# Nanobody mutations against a Bacillaceae recombinase

The nanobody covered a mostly helical surface on its target, a resolvase/invertase-type recombinase catalytic domain-containing protein from Bacillaceae. That surface mixed phenylalanines and leucines with a histidine and several polar and charged side chains.

Target sequence, possibly one domain of the protein: MAFKKLPYKKALVVDVNGNLGHVSDLTEEFSIDIYSVFEIEDEEYKEVRRNIGLTLNFRELLSENDVDVIVVNSISDFSNFEQLFSLVHFFTFIKFNIVFANERIDTGKKQSLFEVLQYVQSSFSKAG

Starting nanobody: EVQLVESGGGLVQAGGSLRLSCVASGITIEDDLLAWYRQPPGNERDWVATILQTITGYADSVKGRFTVSRDNAKNTLYLQMNSLEPEDTATYYCWDDDEDIWGQGTLVTVSS

Predicted starting complex, target first:
Amino acid sequence: MAFKKLPYKKALVVDVNGNLGHVSDLTEEFSIDIYSVFEIEDEEYKEVRRNIGLTLNFRELLSENDVDVIVVNSISDFSNFEQLFSLVHFFTFIKFNIVFANERIDTGKKQSLFEVLQYVQSSFSKAG
Amino acid sequence: EVQLVESGGGLVQAGGSLRLSCVASGITIEDDLLAWYRQPPGNERDWVATILQTITGYADSVKGRFTVSRDNAKNTLYLQMNSLEPEDTATYYCWDDDEDIWGQGTLVTVSS
């Protein structure tokens, strides 16, 4: 999949395993500013995901700072499907699309999200 | 009026099973992203499980013990809870992403 144009201006980056090369390529290509980088295993970020009060405050913080997209380096950086799906659920809950920079996939619509998740789940099953 | 109504909670001994239901009215849930959350006494709501069409995902603490499913003909979301433990004691809520609404909750108490 390839993007000809992206509507996003400012991203929160979620760092899965320290590889951010595709994030840099994507954000430079489409002139997307980086608001912040959160490691997926960071204890503060994990607490935000667990506590719904902190979750809603986090949604407001991102919106107040004009963050309009979540960027992740690659689907292949995840250890397993469940780690990926829990991240997807969280950002869906707070109403943010995720762009996977390596795969050039945007989770924008629920049907597109379903197709992405179905493809990824199949890929993990086949490799397993 | 758009509503989600949970049911099926109750008192159960550790090792037991319960099936929770969440009936939607005023909307059709077939293509919605739907989730279960739980709020243990004195704590915040925690994510439990999510379903989007046939794709499901679970919190680590319930993986292998809980199964989320739905029946589109009955416009109902289910949570099958097996091998229940005292730490599963909580009020369970369903949530619909499209409408951004919650049910009123159903209490599950797991005794040792």

All structures and effects on binding were computed rather than measured. Each trial mutated the baseline, meaning the best nanobody up to that point. Residues were numbered sequentially along each chain, not by an antibody scheme.

Trial 1. L52F replaced a CDR2 leucine that lay against target Leu113 and Phe114. The mutation was predicted to boost binding and entered the baseline. Phe52 kept both contacts and also reached target Lys110 and Leu117, so the larger ring probably covered this largely nonpolar patch more fully.

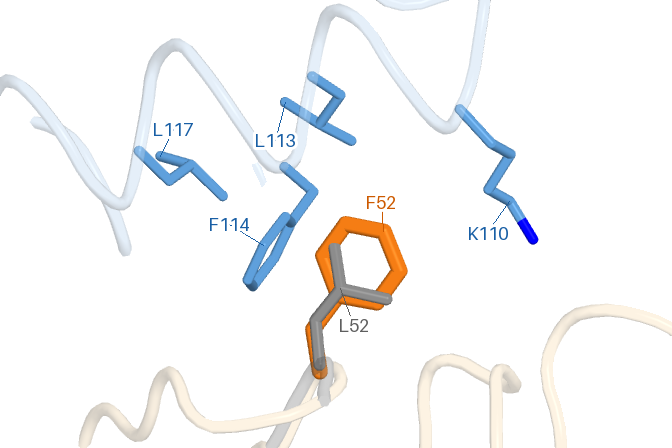
L52F is shown with the old side chain in gray, the new one in orange, and target Lys110, Leu113, Phe114 and Leu117 in blue. Throughout, dashed lines are the polar contacts of just the one model drawn; the description keeps to bonds found in a majority of the models.

Trial 2. D98E lengthened a CDR3 acid that formed a salt bridge with target Lys110. It was predicted to diminish binding and was dropped. Glu98 preserved the bridge, but binder Phe52 lost contact with target Leu117, suggesting that the cost arose away from the mutated residue.

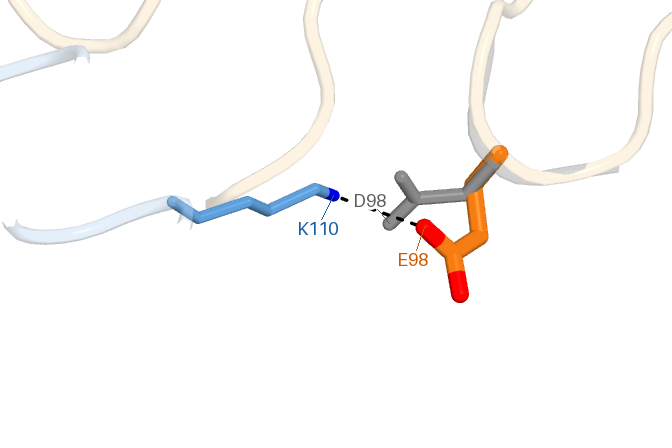
D98E is shown beside target Lys110.

Trial 3. D100N turned a CDR3 aspartate resting against target Lys95 into a neutral amide of similar size. Predicted binding diminished sharply, so Asp100 stayed. The variant could not be placed reliably on the target. A negative charge near the lysine may have mattered, even without a direct salt bridge.

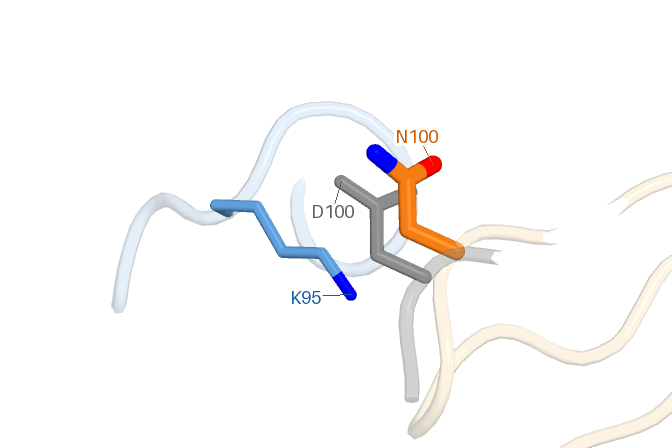
D100N is shown beside target Lys95.

Trial 4. G57A added a methyl group in CDR2, where glycine had only grazed target Phe85. This was predicted to diminish binding greatly and was rejected. No dependable complex emerged. The site may have lacked room for a side chain, or needed a backbone shape that glycine adopts most easily.

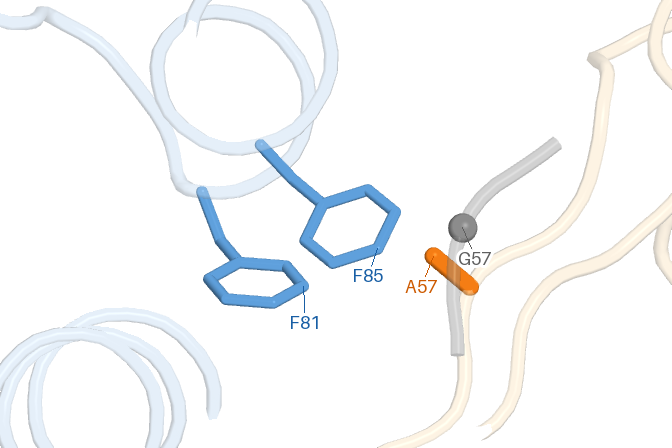
G57A is shown with target Phe81 and Phe85.

Trial 5. L33F put an aromatic ring in CDR1, where leucine had touched target Thr92. With a predicted boost to binding, it joined L52F in the baseline. Phe33 retained that contact and added target Phe85, Val88, Lys110 and Leu113. Binder Phe52 also gained target Phe85, and binder Asp100 formed a salt bridge with target Arg59. The ring likely filled space between target helices that leucine had left open.

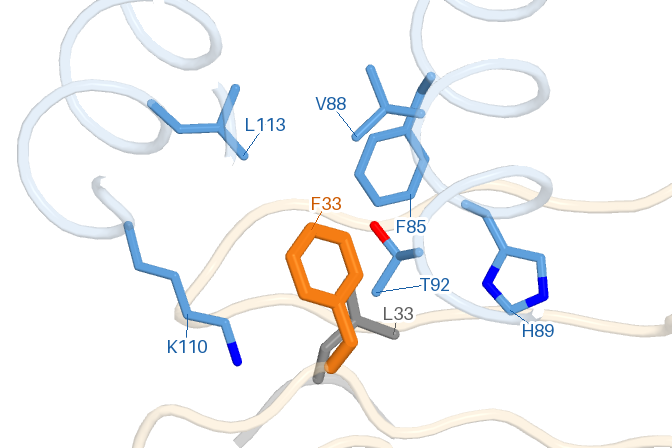
L33F is shown with target Phe85, Val88, His89, Thr92, Lys110 and Leu113.

Trial 6. G57N placed a polar amide where glycine now brushed target Glu82 and Phe85. Binding was predicted to diminish steeply, and glycine was retained. The model gave no trustworthy arrangement to inspect, but as with alanine, crowding or altered backbone geometry was plausible.

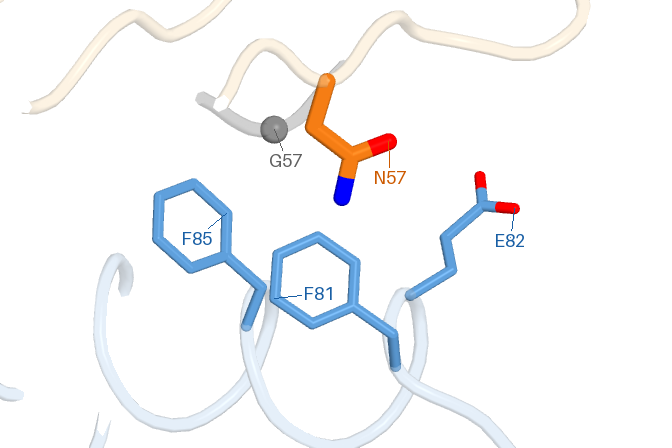
G57N is shown with target Phe81, Glu82 and Phe85.

Trial 7. F33Y added a hydroxyl to the ring lodged among target Phe85, Val88, Thr92, Lys110 and Leu113. The addition was predicted to diminish binding severely and was discarded. The nanobody's placement became uncertain. A buried hydroxyl needs both space and a hydrogen-bond partner, and this pocket may have offered neither.

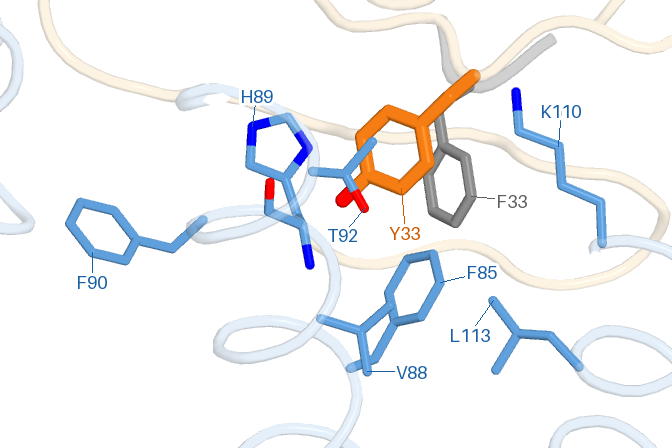
F33Y is laid onto the baseline's pose, with target Phe85, Val88, Thr92, Lys110 and Leu113 among the residues drawn.

Trial 8. D98Y exchanged the acid paired with target Lys110 for a bulky, neutral aromatic. Predicted binding was essentially unchanged, and the baseline kept Asp98. Tyr98 made no consistent contact with the target, which suggested that the salt bridge it gave up had contributed little.

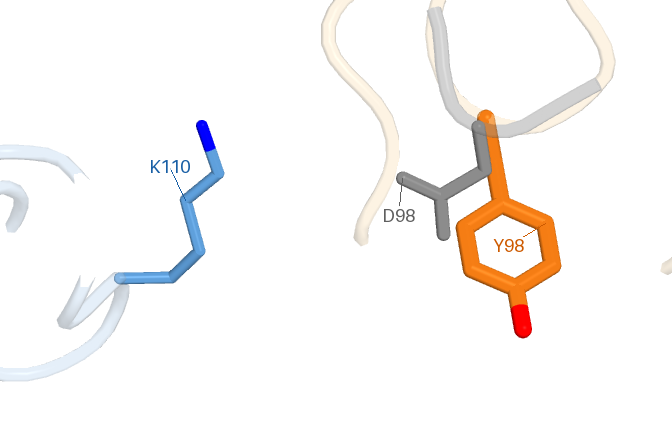
D98Y is shown beside target Lys110.

Trial 9. G57A was tried on the baseline containing Phe33, where glycine lightly touched target Glu82 and Phe85. Again it was predicted to diminish binding greatly and was set aside. Ala57 pressed against target Phe85, but binder Phe52 lost that same residue and binder Trp47 lost target Ser86. The methyl group seemed to act as a wedge, gaining its own contact at its neighbors' expense.

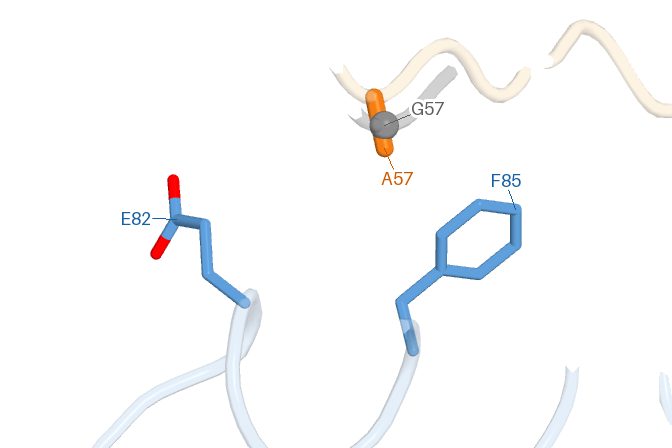
G57A is shown with target Glu82 and Phe85.

Trial 10. Q53K introduced a positive charge in CDR2, where glutamine lay against target Phe114. It was predicted to boost binding and was carried forward with Phe33 and Phe52. Lys53 touched the same residue, so the contacts did not explain the gain. Lysine can lay its carbon chain along an aromatic ring or attract the ring with its charge, and either might have helped.

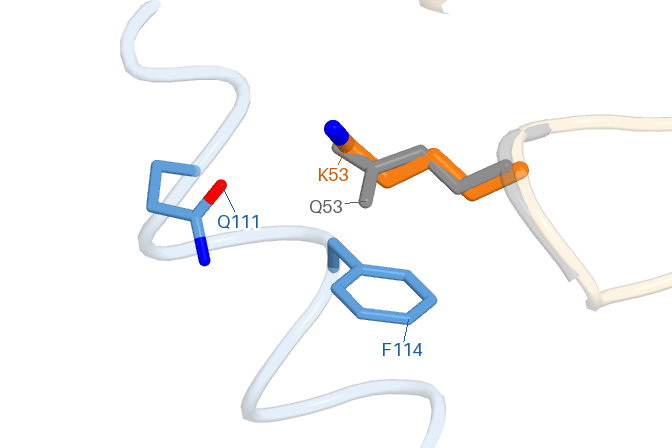
Q53K is shown with target Gln111 and Phe114.

Trial 11. D97Q neutralized and lengthened a CDR3 aspartate that touched target Thr92, made a backbone hydrogen bond to target Lys95, and formed salt bridges with target Lys95 and Lys110. Predicted binding diminished heavily, leaving the baseline as it was. No reliable complex was obtained. Losing the charge between the lysines was a likely cause, though the added length may also have hurt.

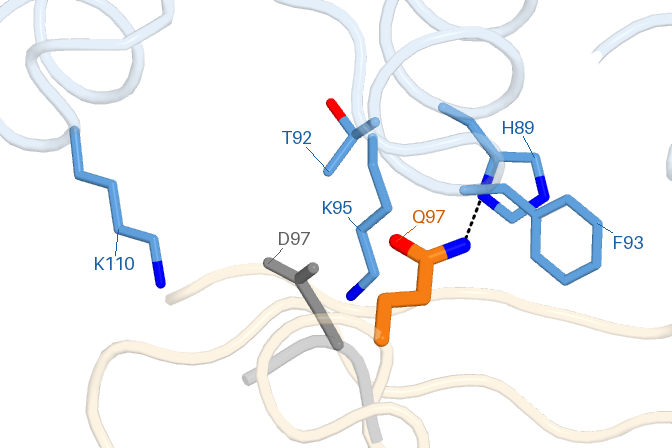
D97Q is shown with target His89, Thr92, Phe93, Lys95 and Lys110.

Trial 12. G57R put a long, positive side chain where glycine skimmed target Phe85. This mutation was predicted to diminish binding drastically and was not kept. The variant found no convincing position on the target. Although target Glu82 was nearby as a possible partner, arginine presumably met the same limits of space or backbone shape as the smaller replacements.

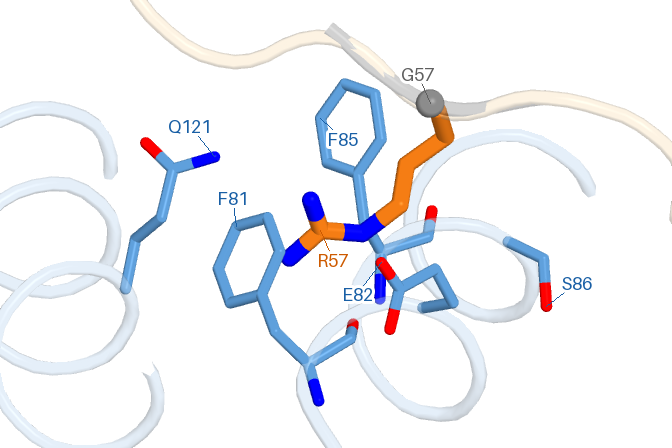
G57R is laid onto the baseline's pose, with target Phe81, Glu82, Phe85, Ser86 and Gln121.

Trial 13. D98E was repeated on the current baseline, in which Asp98 had only marginal contact with target Lys110. Predicted binding stayed about level, and aspartate remained. Glu98 formed a salt bridge to that lysine, so the lack of benefit again suggested that this pairing was worth little.

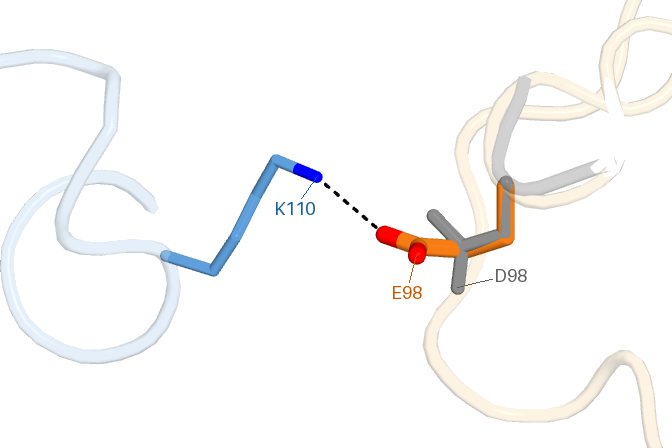
D98E is shown beside target Lys110.

Trial 14. I55K replaced a branched CDR2 side chain nestled among target Phe81, Phe85, Phe114, Leu117 and Gln118. Lysine was predicted to diminish binding sharply, so isoleucine stayed. The modelled complex was too uncertain to give contacts. Stripping water from a charged group to bury it in this mostly hydrophobic pocket was probably too costly.

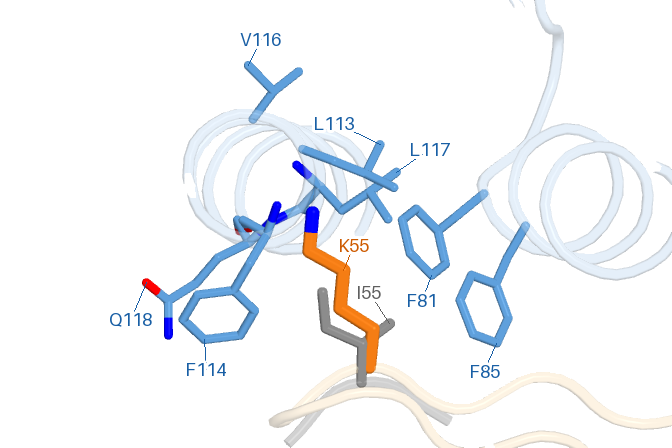
I55K is laid onto the baseline's pose, with target Phe81, Phe85, Phe114, Leu117 and Gln118 among the residues drawn.

Trial 15. A35S added a hydroxyl to a CDR1 alanine that just reached target His89. Small as it was, the mutation was predicted to diminish binding greatly and was dropped. Ser35 still only grazed the histidine, while binder Phe33 lost target Lys110. Those changes hardly accounted for so large an effect, though an unpaired hydroxyl in a sheltered spot may have contributed.

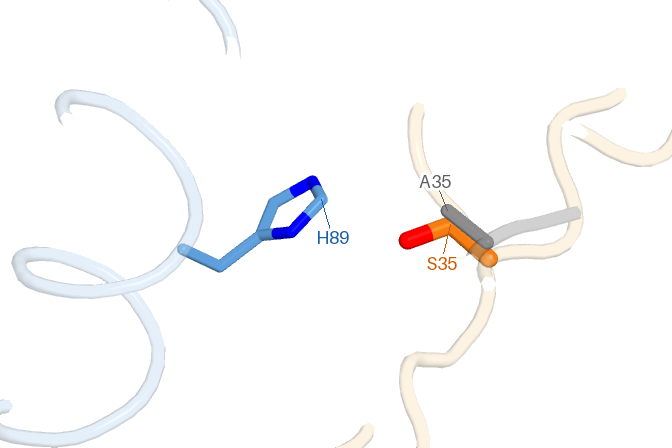
A35S is shown beside target His89.

Trial 16. F52Y gave a polar tip to the ring that contacted target Phe85, Lys110, Leu113, Phe114 and Leu117. Binding was predicted to diminish severely, and the baseline was unchanged. No binding geometry could be trusted. As at binder position 33, the hydroxyl probably fitted poorly in snug, nonpolar surroundings.

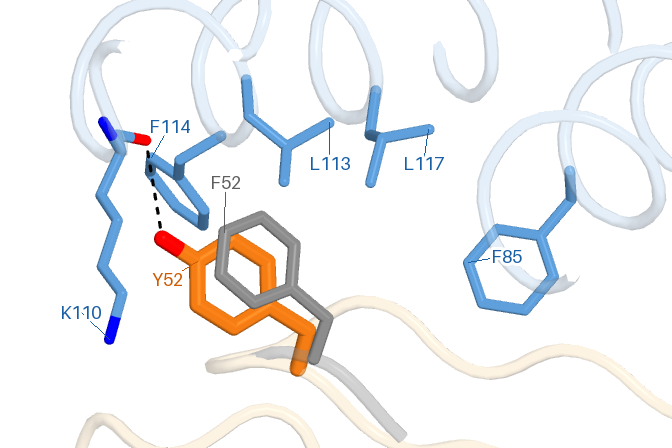
F52Y is shown with target Phe85, Lys110, Leu113, Phe114 and Leu117.

Trial 17. D100N was tried again, on a baseline where Asp100 leaned on target Lys95 but no longer bridged to target Arg59. Once more predicted binding diminished steeply, and the acid was retained. The complex was again unresolved. Seeing this on two baselines strengthened the inference that the charge mattered more than its modest contact implied.

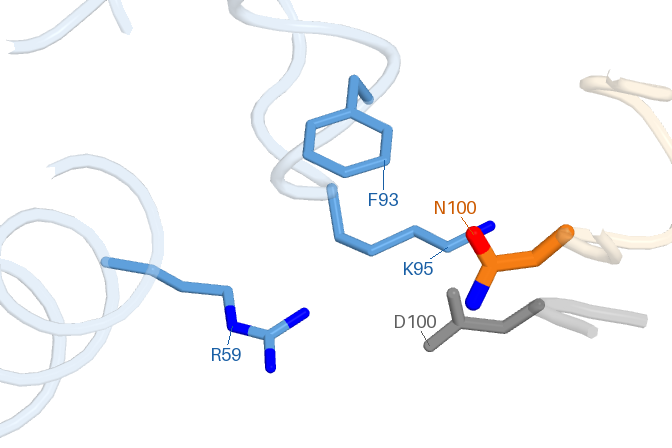
D100N is shown with target Arg59, Phe93 and Lys95.

Trial 18. F52L restored the original leucine in place of the ring spanning target Phe85, Lys110, Leu113, Phe114 and Leu117. The reversal was predicted to diminish binding greatly and was rejected. Leu52 held only target Phe114, and binder Phe33 lost target Lys110 and Leu113. A new hydrogen bond from binder Lys53 to target Gln111 did not compensate. The binder's rings at 33 and 52 therefore appeared to support each other's packing.

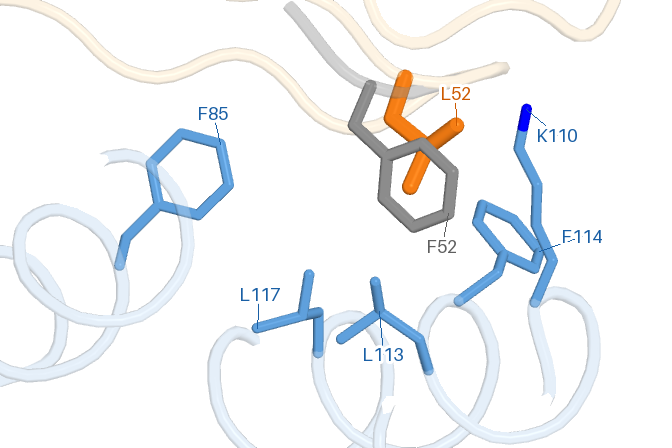
F52L is shown with target Phe85, Lys110, Leu113, Phe114 and Leu117.

Trial 19. D97E lengthened the acid that touched target Thr92, bridged target Lys95 and Lys110, and made a backbone hydrogen bond to that Lys95. Despite the conserved charge, it was predicted to diminish binding sharply and was not adopted. Glu97 kept all those interactions, but binder Trp47 lost target Ser86 and binder Phe52 lost target Phe85. Accommodating the extra methylene may have shifted the nanobody and loosened its packing elsewhere.

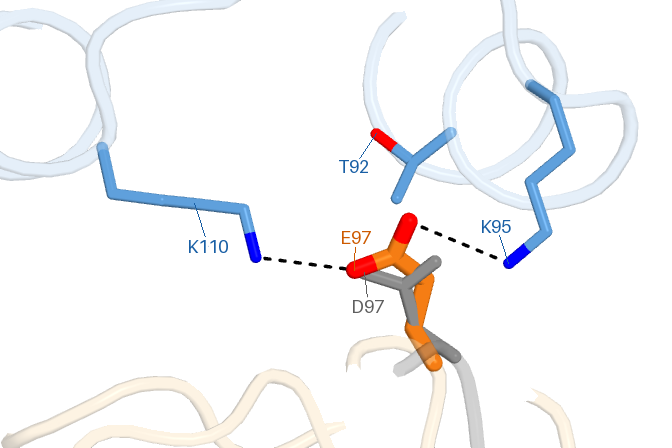
D97E is shown with target Thr92, Lys95 and Lys110.

The best design overall combined L33F, L52F and Q53K. Together these mutations were predicted to boost binding greatly over the starting nanobody, and the interface was modelled with confidence.

Final nanobody: EVQLVESGGGLVQAGGSLRLSCVASGITIEDDFLAWYRQPPGNERDWVATIFKTITGYADSVKGRFTVSRDNAKNTLYLQMNSLEPEDTATYYCWDDDEDIWGQGTLVTVSS

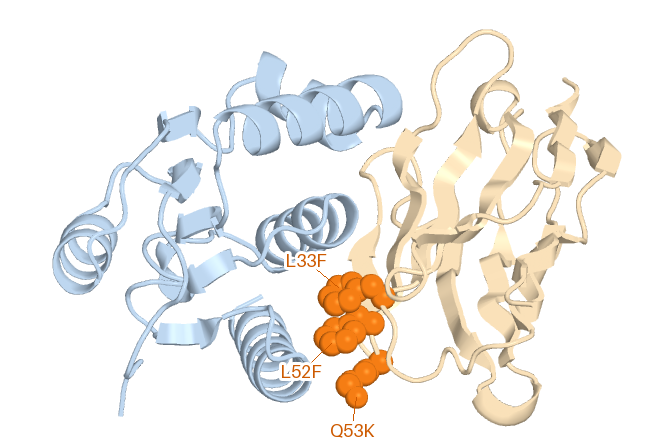
The whole final complex is shown with the target in pale blue, the binder in pale orange, and the L33F, L52F and Q53K side chains as orange spheres.

Against this target, the predictions favored a closely fitted hydrophobic center. Binder Phe33, Phe52 and Ile55 together covered the patch around target Phe85, Leu113, Phe114 and Leu117. Phenylalanine was preferred at 33 and 52 over both the smaller leucine and the more polar tyrosine, and lysine was preferred over glutamine at neighboring position 53. Binder Tyr37, Trp47, Thr50, Trp95 and Trp102 surrounded target His89 and Phe93, though no trial tested them.

Near target Lys95, the predictions favored aspartate at binder positions 97 and 100, with length apparently important at 97. Binder position 98 was more tolerant, but neither replacement helped. The binder changes they most disfavored were hydroxyls at 33, 35 or 52, a return to leucine at 52, lysine at 55, neutral amides at 97 or 100, a longer acid at 97, and every side chain tried in place of Gly57.